Designing an antibody Fv against a bacterial sorting domain

A phenylalanine on a beta strand, with tyrosines and lysines nearby, marks the binding site on this target, a bacterial secretion system C-terminal sorting domain-containing protein.

Target sequence: MYQNYPNPFNPSTTLRYSIPKESVVKLKIYNLLGKEVASLVNNSQPAGVYKYSFDGSNLSSGIYFIYLQAGDFVQTRKMTLLK

Starting antibody Fv: VH: DVQLQESGPSLVKPSQTLSLTCSVTGDSVSSGDWSWIRKFPGNRLEYMGYVFSEGSTSYNPSLKSRISITRDTSKNQYYLDLNSVTTEDTATYYCANLWRTYWGQGTLVTVSA VL: DIVLTQSPATLSVTPGNSVSLSCRASQSIDSILHWYQQKSHESPRLLIKFATILQSGIPSRFSGSGSGTDFTLSINSVETEDFGMYFCQQLYQSPFTFGGGTKLEIK

The predicted pose of the binder on its target:
């Protein structure tokens, strides 16, 4: 998973990841308390590179983390919303 | 107030399966990701793996042939099974939610003939 | 697997002095690193999340810095209650490995 761009963002950013083989993918956004604030992907995806626009208009400024699960692999990134 | 409580035997013989239960109160096992961590006598911490909110798992590759993490959402519990234990598996075992930073009290399991 | 190397292994300090504990990652982990304190017979206590963010309820004498591969936990004016083990953990990618720990001893 790549760093989101722009970062910091207001109110929108692009999330980009690649998966090397077909996997059940979950792409979620969590706040600093570990609470899920968005779910962008929850399905099987073939191998490839993926992009999603994330709109933080309804969220408070602050630190969030991007959670990517692909099969049994998990990766995270930090992103910053500055309104 | 989320609380996690480990339970299970404190003594297991070599070659047996170590089985532990984590009882969760104040949150649902089905609404988050839940992990097992252990601390060896030399104060080394090891991430063992976890179960995802939908029931699939991710394991530390060092344990993947021996470990199973399962859950029972109706009892709000999740479990650790570690097969074919040796004395090197003697440790304090913790259940934890790493993202919400909740930890159980820990339970010492000794593997001894 | 991502290896976290903590140094020093043991650090002895007189209360009132300041210390810094190091955690080095074998590859970039962005800022996805947490610091824990663990006292004897207790569960780990989160101090710092995402390398720099002080956890609610943790005294302000604790602070974290760094990104990428080199991370530091700083304790300004160490108090007697601060002795114990300190661990870093990366949550950048699975498996979510821990550092070997630093033991902080009060002189």

All structures and binding outcomes here are computed, not measured. Numbering is sequential along each chain. Binder residues are marked heavy-chain or light-chain, and each mutant is built on the running best, initially the starting Fv.

1. Is a mutant with glutamate in place of heavy-chain Ser53 and proline in place of light-chain Tyr92 expected to bind more strongly? Prediction: No, it appears to bind far more weakly. The tyrosine, in CDR-L3, lies against target Gln75 and Arg77 and pairs its backbone with Thr76, while the CDR-H2 serine only grazes target Lys26 and Lys28. The mutant cannot be placed reliably. Proline may distort the backbone pairing, but either change could be responsible.

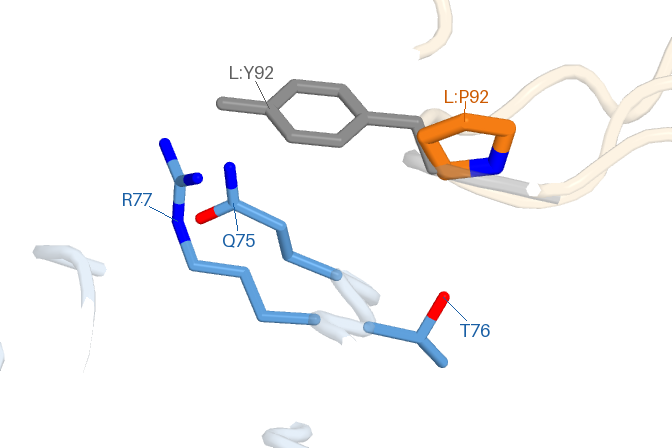
Proline in place of light-chain Tyr92 near target Gln75, Thr76 and Arg77, with the old side chain gray, the new one orange and target residues blue. Only one of the repeated predictions is pictured each time, with dashes for its possible hydrogen bonds; the discussion ignores those that don't recur across predictions.

2. How do tyrosine in place of heavy-chain Phe52 and glutamate in place of light-chain Asp30 rate for binding? Prediction: Harmful, most likely. The CDR-H2 phenylalanine rests on target Tyr67, Gln69 and Val74, whereas tyrosine lies against Lys26 and Lys28. The longer acid in CDR-L1 reaches target Arg77 for a salt bridge, but heavy-chain Trp99 loses its contact with target Phe65. The lost packing may outweigh the new charge pair.

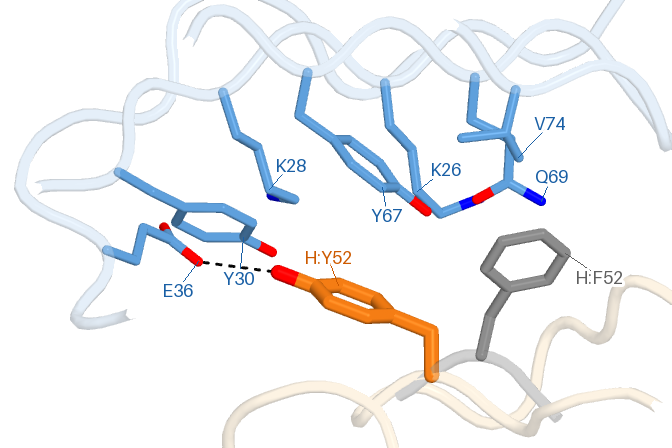
Tyrosine in place of heavy-chain Phe52, with target Lys26, Lys28, Tyr67, Gln69 and Val74.

3. What is the expected outcome of tryptophan in place of light-chain Phe50 and isoleucine in place of light-chain Ser94? Prediction: Probably diminished binding. The CDR-L2 phenylalanine touches target Leu32, Phe65 and Lys78. Tryptophan keeps only Phe65, suggesting that it is too bulky here. Isoleucine retains the backbone pairing with target Val74 and packs against it, but lacks the hydroxyl that gives serine a further hydrogen bond.

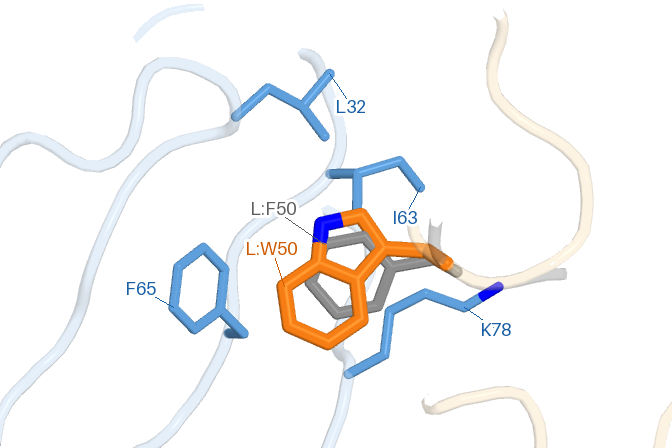
Tryptophan in place of light-chain Phe50, with target Leu32, Ile63, Phe65 and Lys78.

4. With threonine in place of light-chain Ile53 and aspartate in place of light-chain Tyr92, how does the mutant compare with the running best? Prediction: It binds worse. Threonine, in CDR-L2, scarcely reaches target Leu32 and Ile63, where isoleucine packs. Aspartate keeps the backbone bond to target Thr76 and forms a salt bridge with Arg77, but gives up the ring's packing on Gln75 and Arg77. Charge may be a poor substitute for that flat surface.

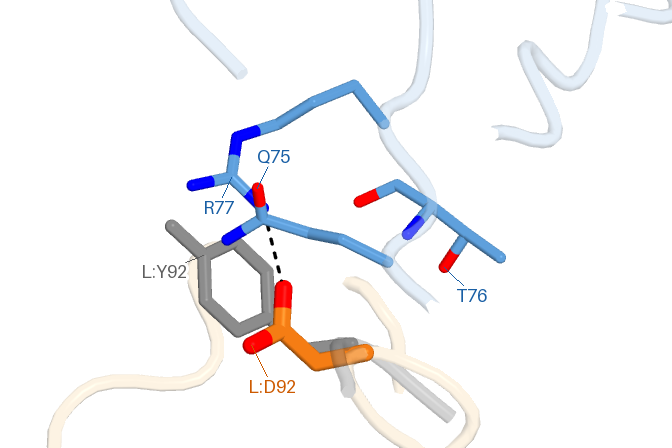
Aspartate in place of light-chain Tyr92, with target Gln75, Thr76 and Arg77.

5. Do histidine in place of heavy-chain Glu54 and threonine in place of light-chain Phe96 strengthen binding? Prediction: No, it appears far weaker. The CDR-H2 glutamate forms a salt bridge with target Lys26, which histidine only brushes. In CDR-L3, the small threonine loses the phenylalanine's hydrophobic contact with target Val74. Heavy-chain Trp99 also leaves target Phe65 and Tyr67 for Tyr30, so the cost cannot be assigned to any one contact.

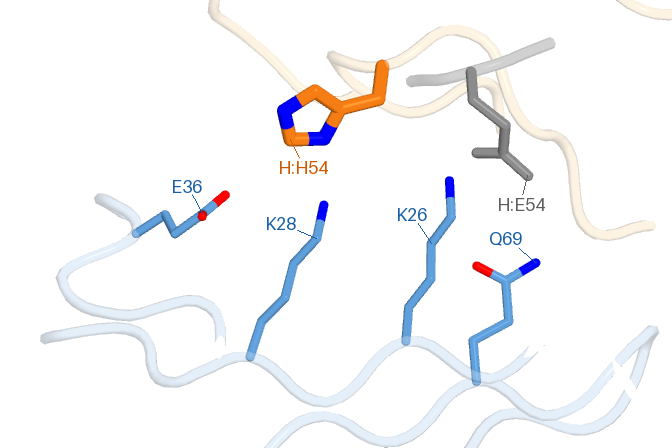
Histidine in place of heavy-chain Glu54, with target Lys26, Lys28, Glu36 and Gln69.

6. How do lysine in place of heavy-chain Arg100 and histidine in place of light-chain Tyr92 rate for binding? Prediction: Beneficial, most likely. Histidine preserves the ring packing on target Gln75 and Arg77 and the backbone pairing with Thr76, and adds a hydrogen bond to the Thr76 backbone. Lysine, in CDR-H3, touches target Gly34 less than arginine does, while light-chain Asp30 gains a bond to the backbone of target Lys78. The added hydrogen bonds plausibly help, and both changes are carried forward.

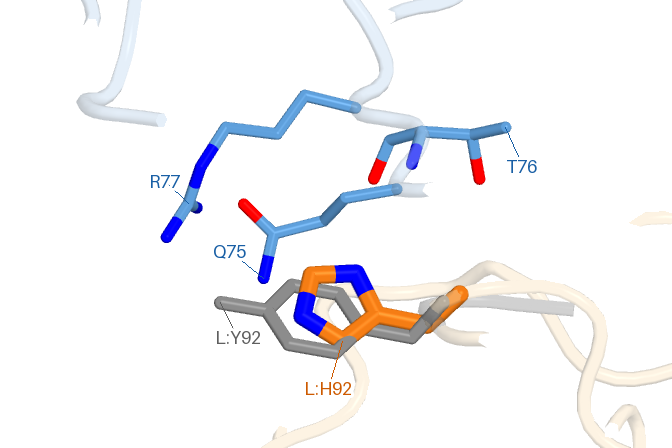
Histidine in place of light-chain Tyr92, with target Gln75, Thr76 and Arg77.

7. What should follow from aspartate in place of light-chain Ser31 and glutamine in place of light-chain His92? Prediction: Probably greatly diminished binding. Aspartate, in CDR-L1, keeps the serine's contact with target Lys78 and adds a salt bridge. Glutamine retains only the backbone pairing with target Thr76, losing histidine's extra hydrogen bond and its packing on Gln75 and Arg77. A flexible amide seems unable to stand in for the ring, though the aspartate may also contribute.

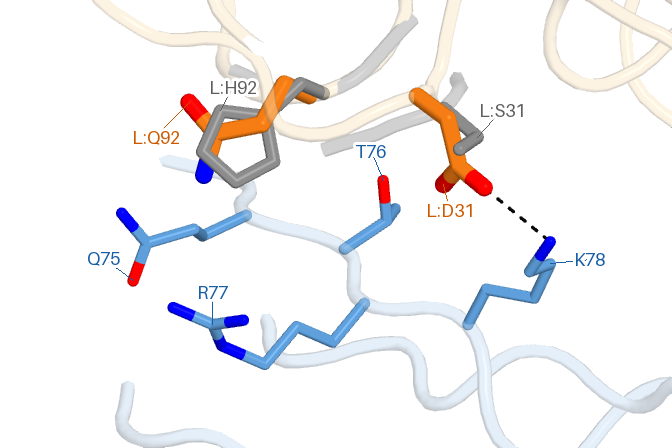
Glutamine in place of light-chain His92 and aspartate in place of light-chain Ser31, with target Gln75 through Lys78.

8. With methionine in place of heavy-chain Trp99 and tryptophan in place of light-chain Ser94, how does binding compare with the running best? Prediction: It is worse. In CDR-H3, methionine meets target Gly34 and Phe65 instead of Thr76. The new CDR-L3 tryptophan keeps the packing and backbone pairing with target Val74 but, like isoleucine earlier, loses the serine's additional hydrogen bond. Bonds to target Asp72, Gln75 and Lys78 also disappear, suggesting a wider loosening.

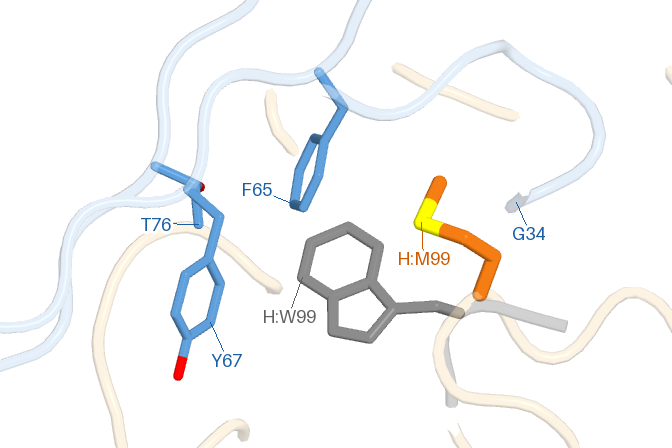
Methionine in place of heavy-chain Trp99, with target Gly34, Phe65, Tyr67 and Thr76.

9. Is a mutant with methionine in place of light-chain Ile32 and isoleucine in place of light-chain Phe50 expected to bind more strongly? Prediction: Yes, it appears to. Methionine, in CDR-L1, keeps the contacts with target Phe65 and Lys78 and extends to Thr76 and Arg77. The new isoleucine stays on target Phe65 and trades Leu32 for Lys78. A flexible side chain beside a smaller neighbour may fit this patch more closely, and light-chain Asp30 gains a salt bridge with target Arg77. Both changes are kept.

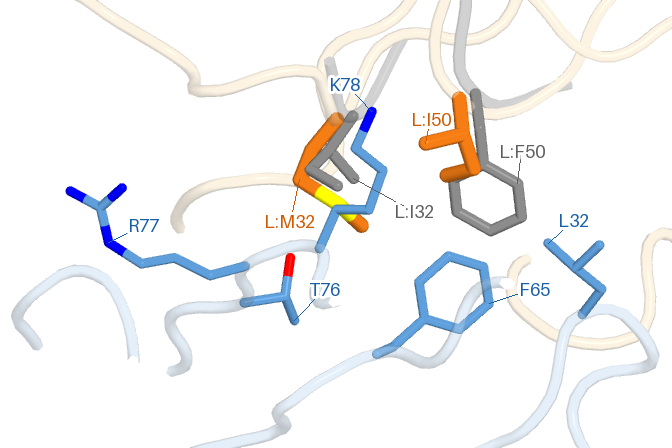
Methionine in place of light-chain Ile32 and isoleucine in place of light-chain Phe50, with target Leu32, Phe65 and Thr76 through Lys78.

10. How do phenylalanine in place of light-chain Ile50 and tyrosine in place of light-chain His92 rate for binding? Prediction: Harmful, most likely. Both restore starting residues. Phenylalanine exchanges target Lys78 for Leu32. Tyrosine hydrogen-bonds to target Gln75 and Arg77, but loses histidine's packing on Arg77 and its extra bond to the Thr76 backbone. At least one of the replaced residues therefore seems to contribute in its own right.

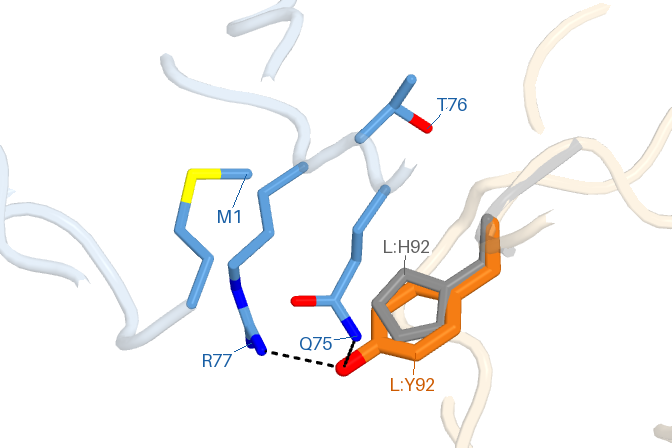
Tyrosine in place of light-chain His92, with target Met1, Gln75, Thr76 and Arg77.

11. What is the expected outcome of tyrosine in place of both heavy-chain Asp33 and light-chain Met32? Prediction: Probably much weaker binding. The CDR-H1 aspartate hydrogen-bonds to target Tyr67, and the methionine nestles among target Phe65, Thr76, Arg77 and Lys78. No dependable arrangement emerges for the mutant, so crowding by the rigid rings is only a guess.

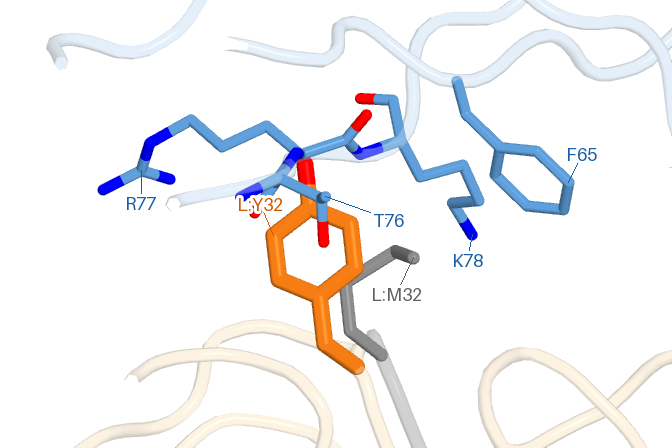
Tyrosine in place of light-chain Met32, laid onto the earlier design's pose, with target Phe65 and Thr76 through Lys78.

12. With asparagine in place of both heavy-chain Phe52 and light-chain Ile53, how does the mutant compare with the running best? Prediction: It binds better. The heavy-chain asparagine gives up packing on target Gln69 and Val74, and the light-chain one keeps target Leu32 but loses Ile63. Hydrogen bonds to target Tyr67 and Asp72 go too. These losses do not explain the gain, which may come from resettling: heavy-chain Trp99 picks up target Tyr30 and Gly34, and heavy-chain Glu54 bonds to target Asn42. Both changes are carried forward.

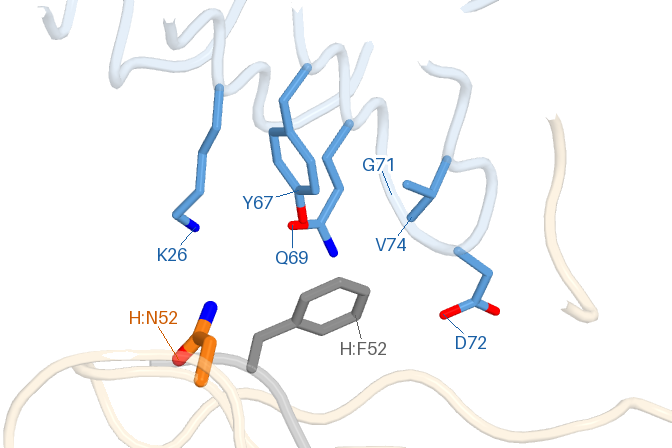
Asparagine in place of heavy-chain Phe52, with target Lys26, Tyr67, Gln69, Asp72 and Val74.

13. Do arginine in place of heavy-chain Glu54 and leucine in place of light-chain His92 strengthen binding? Prediction: No, it appears far weaker. The charge reversal exchanges bonds to target Lys26 and Asn42 for a salt bridge with Glu36, and heavy-chain Trp99 comes off target Tyr67 and Thr76. Leucine keeps only the backbone pairing with target Thr76. A displaced heavy chain and the missing ring may both matter.

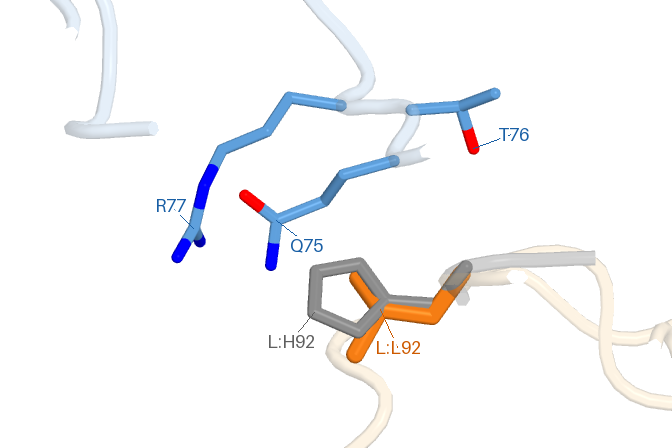
Leucine in place of light-chain His92, with target Gln75, Thr76 and Arg77.

14. How do leucine in place of light-chain Lys49 and proline in place of light-chain Leu91 rate for binding? Prediction: Very harmful, most likely. The framework lysine lies against target Leu32 and hydrogen-bonds to its backbone, while the backbone of light-chain Leu91 bonds to target Thr76. The mutant's placement is uncertain. Chemistry suggests possible causes, since a leucine side chain cannot hydrogen-bond and proline could bend CDR-L3.

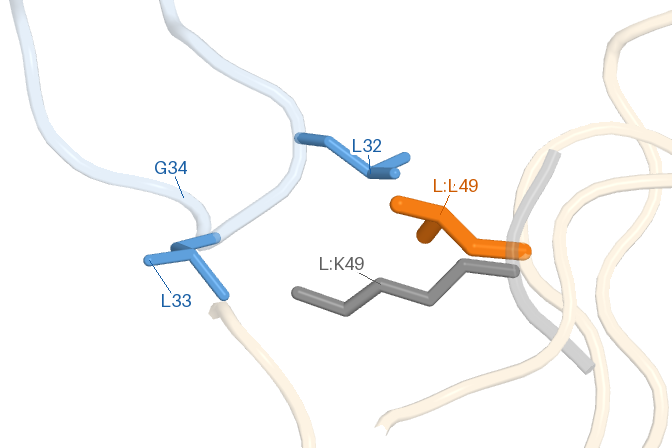
Leucine in place of light-chain Lys49, laid onto the earlier design's pose, with target Leu32, Leu33 and Gly34.

15. What should follow from aspartate in place of heavy-chain Asn52 and histidine in place of heavy-chain Ser58? Prediction: Probably improved binding. Both old CDR-H2 residues hardly reach the target. Aspartate, similar to asparagine in size but negatively charged, forms a salt bridge with target Lys26. Histidine reaches farther than serine, packing against target Gln69 and hydrogen-bonding to it. Either could account for the gain, although light-chain His92 loses its packing on target Arg77. Both changes are kept.

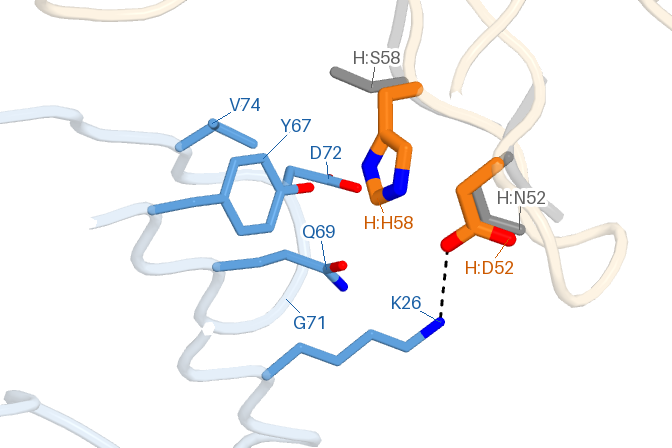
Histidine in place of heavy-chain Ser58 and aspartate in place of heavy-chain Asn52, with target Lys26, Gln69, Asp72 and Val74.

16. With valine in place of heavy-chain Ser53 and glutamate in place of light-chain Leu91, how does binding compare with the running best? Prediction: It is far worse. Beforehand, the serine skims target Lys28 and the leucine's backbone bonds to target Thr76. The mutant sits differently, with valine on target Tyr2 and glutamate paired with target Lys51. One reading is that the original interface cannot accommodate a charge at light-chain position 91.

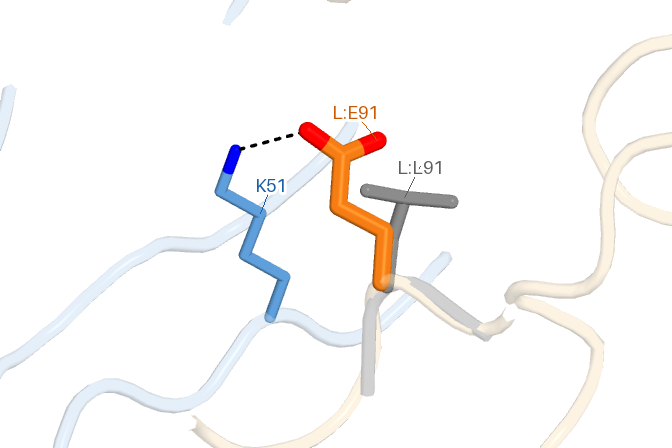
Glutamate in place of light-chain Leu91, with the old binder laid onto the new pose beside target Lys51.

17. Is a mutant with alanine in place of heavy-chain Ser53 and glycine in place of heavy-chain Glu54 expected to bind more strongly? Prediction: No, it appears comparable. Neither new residue holds a steady contact, so the serine's faint touch on target Lys28 and the glutamate's bonds to target Lys26 and Asn42 seem dispensable here. Perhaps heavy-chain Asp52 already satisfies target Lys26. The changes are not kept.

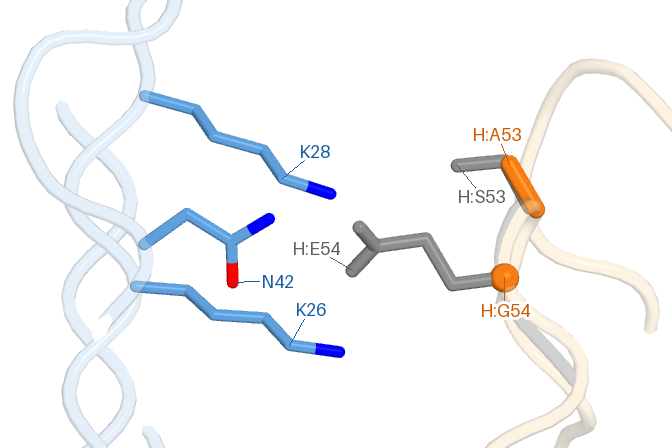
Glycine in place of heavy-chain Glu54 and alanine in place of heavy-chain Ser53, with target Lys26, Lys28 and Asn42.

The best design overall is mutant 15, which has a confidently modelled interface and is predicted to bind far better than the start. Its new residues are heavy-chain Asp52, His58 and Lys100, and light-chain Met32, Ile50, Asn53 and His92.

Final sequence: VH: DVQLQESGPSLVKPSQTLSLTCSVTGDSVSSGDWSWIRKFPGNRLEYMGYVDSEGSTHYNPSLKSRISITRDTSKNQYYLDLNSVTTEDTATYYCANLWKTYWGQGTLVTVSA VL: DIVLTQSPATLSVTPGNSVSLSCRASQSIDSMLHWYQQKSHESPRLLIKIATNLQSGIPSRFSGSGSGTDFTLSINSVETEDFGMYFCQQLHQSPFTFGGGTKLEIK

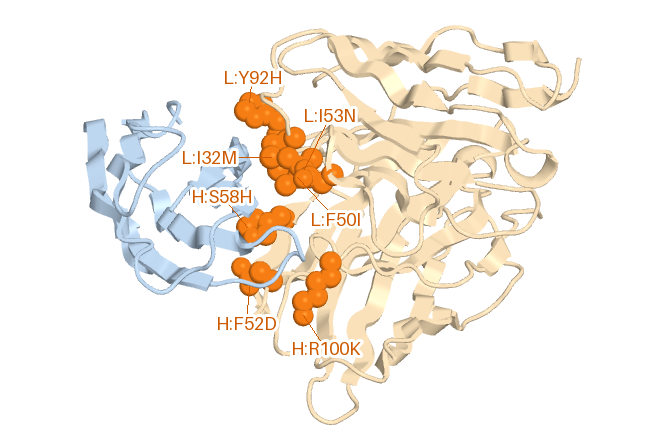
The whole final complex, with the target pale blue, the binder pale orange and side chains that differ from the start as orange spheres.

What does this target want from a binder? Because the changes come in pairs, preferences at single positions are inferences. The predictions favor a CDR-L3 that hydrogen-bonds along the target strand at Val74 and Thr76. Light-chain position 92 does best with histidine, a compact ring that both packs and bonds. It is supported by the hydroxyl of light-chain Ser94 and the ring of light-chain Phe96, both meeting target Val74.

Around target Phe65, the predictions favor broad aromatic contact from heavy-chain Trp99, flexible methionine at light-chain 32 and modestly sized isoleucine at light-chain 50, with light-chain Lys49 bonding to the backbone of the neighbouring target loop. In CDR-H2 they favor polar partners: a short acid at heavy-chain 52 for target Lys26, and histidine at heavy-chain 58 for target Gln69.

The predictions disfavor mutants with proline at light-chain 91 or 92, no aromatic ring at light-chain 92, bulk at light-chain 94, or large rings at light-chain 32 and 50. They also caution against trading packing for charge, since several mutants gain a salt bridge to target Arg77 or Lys78 and are still expected to bind more weakly.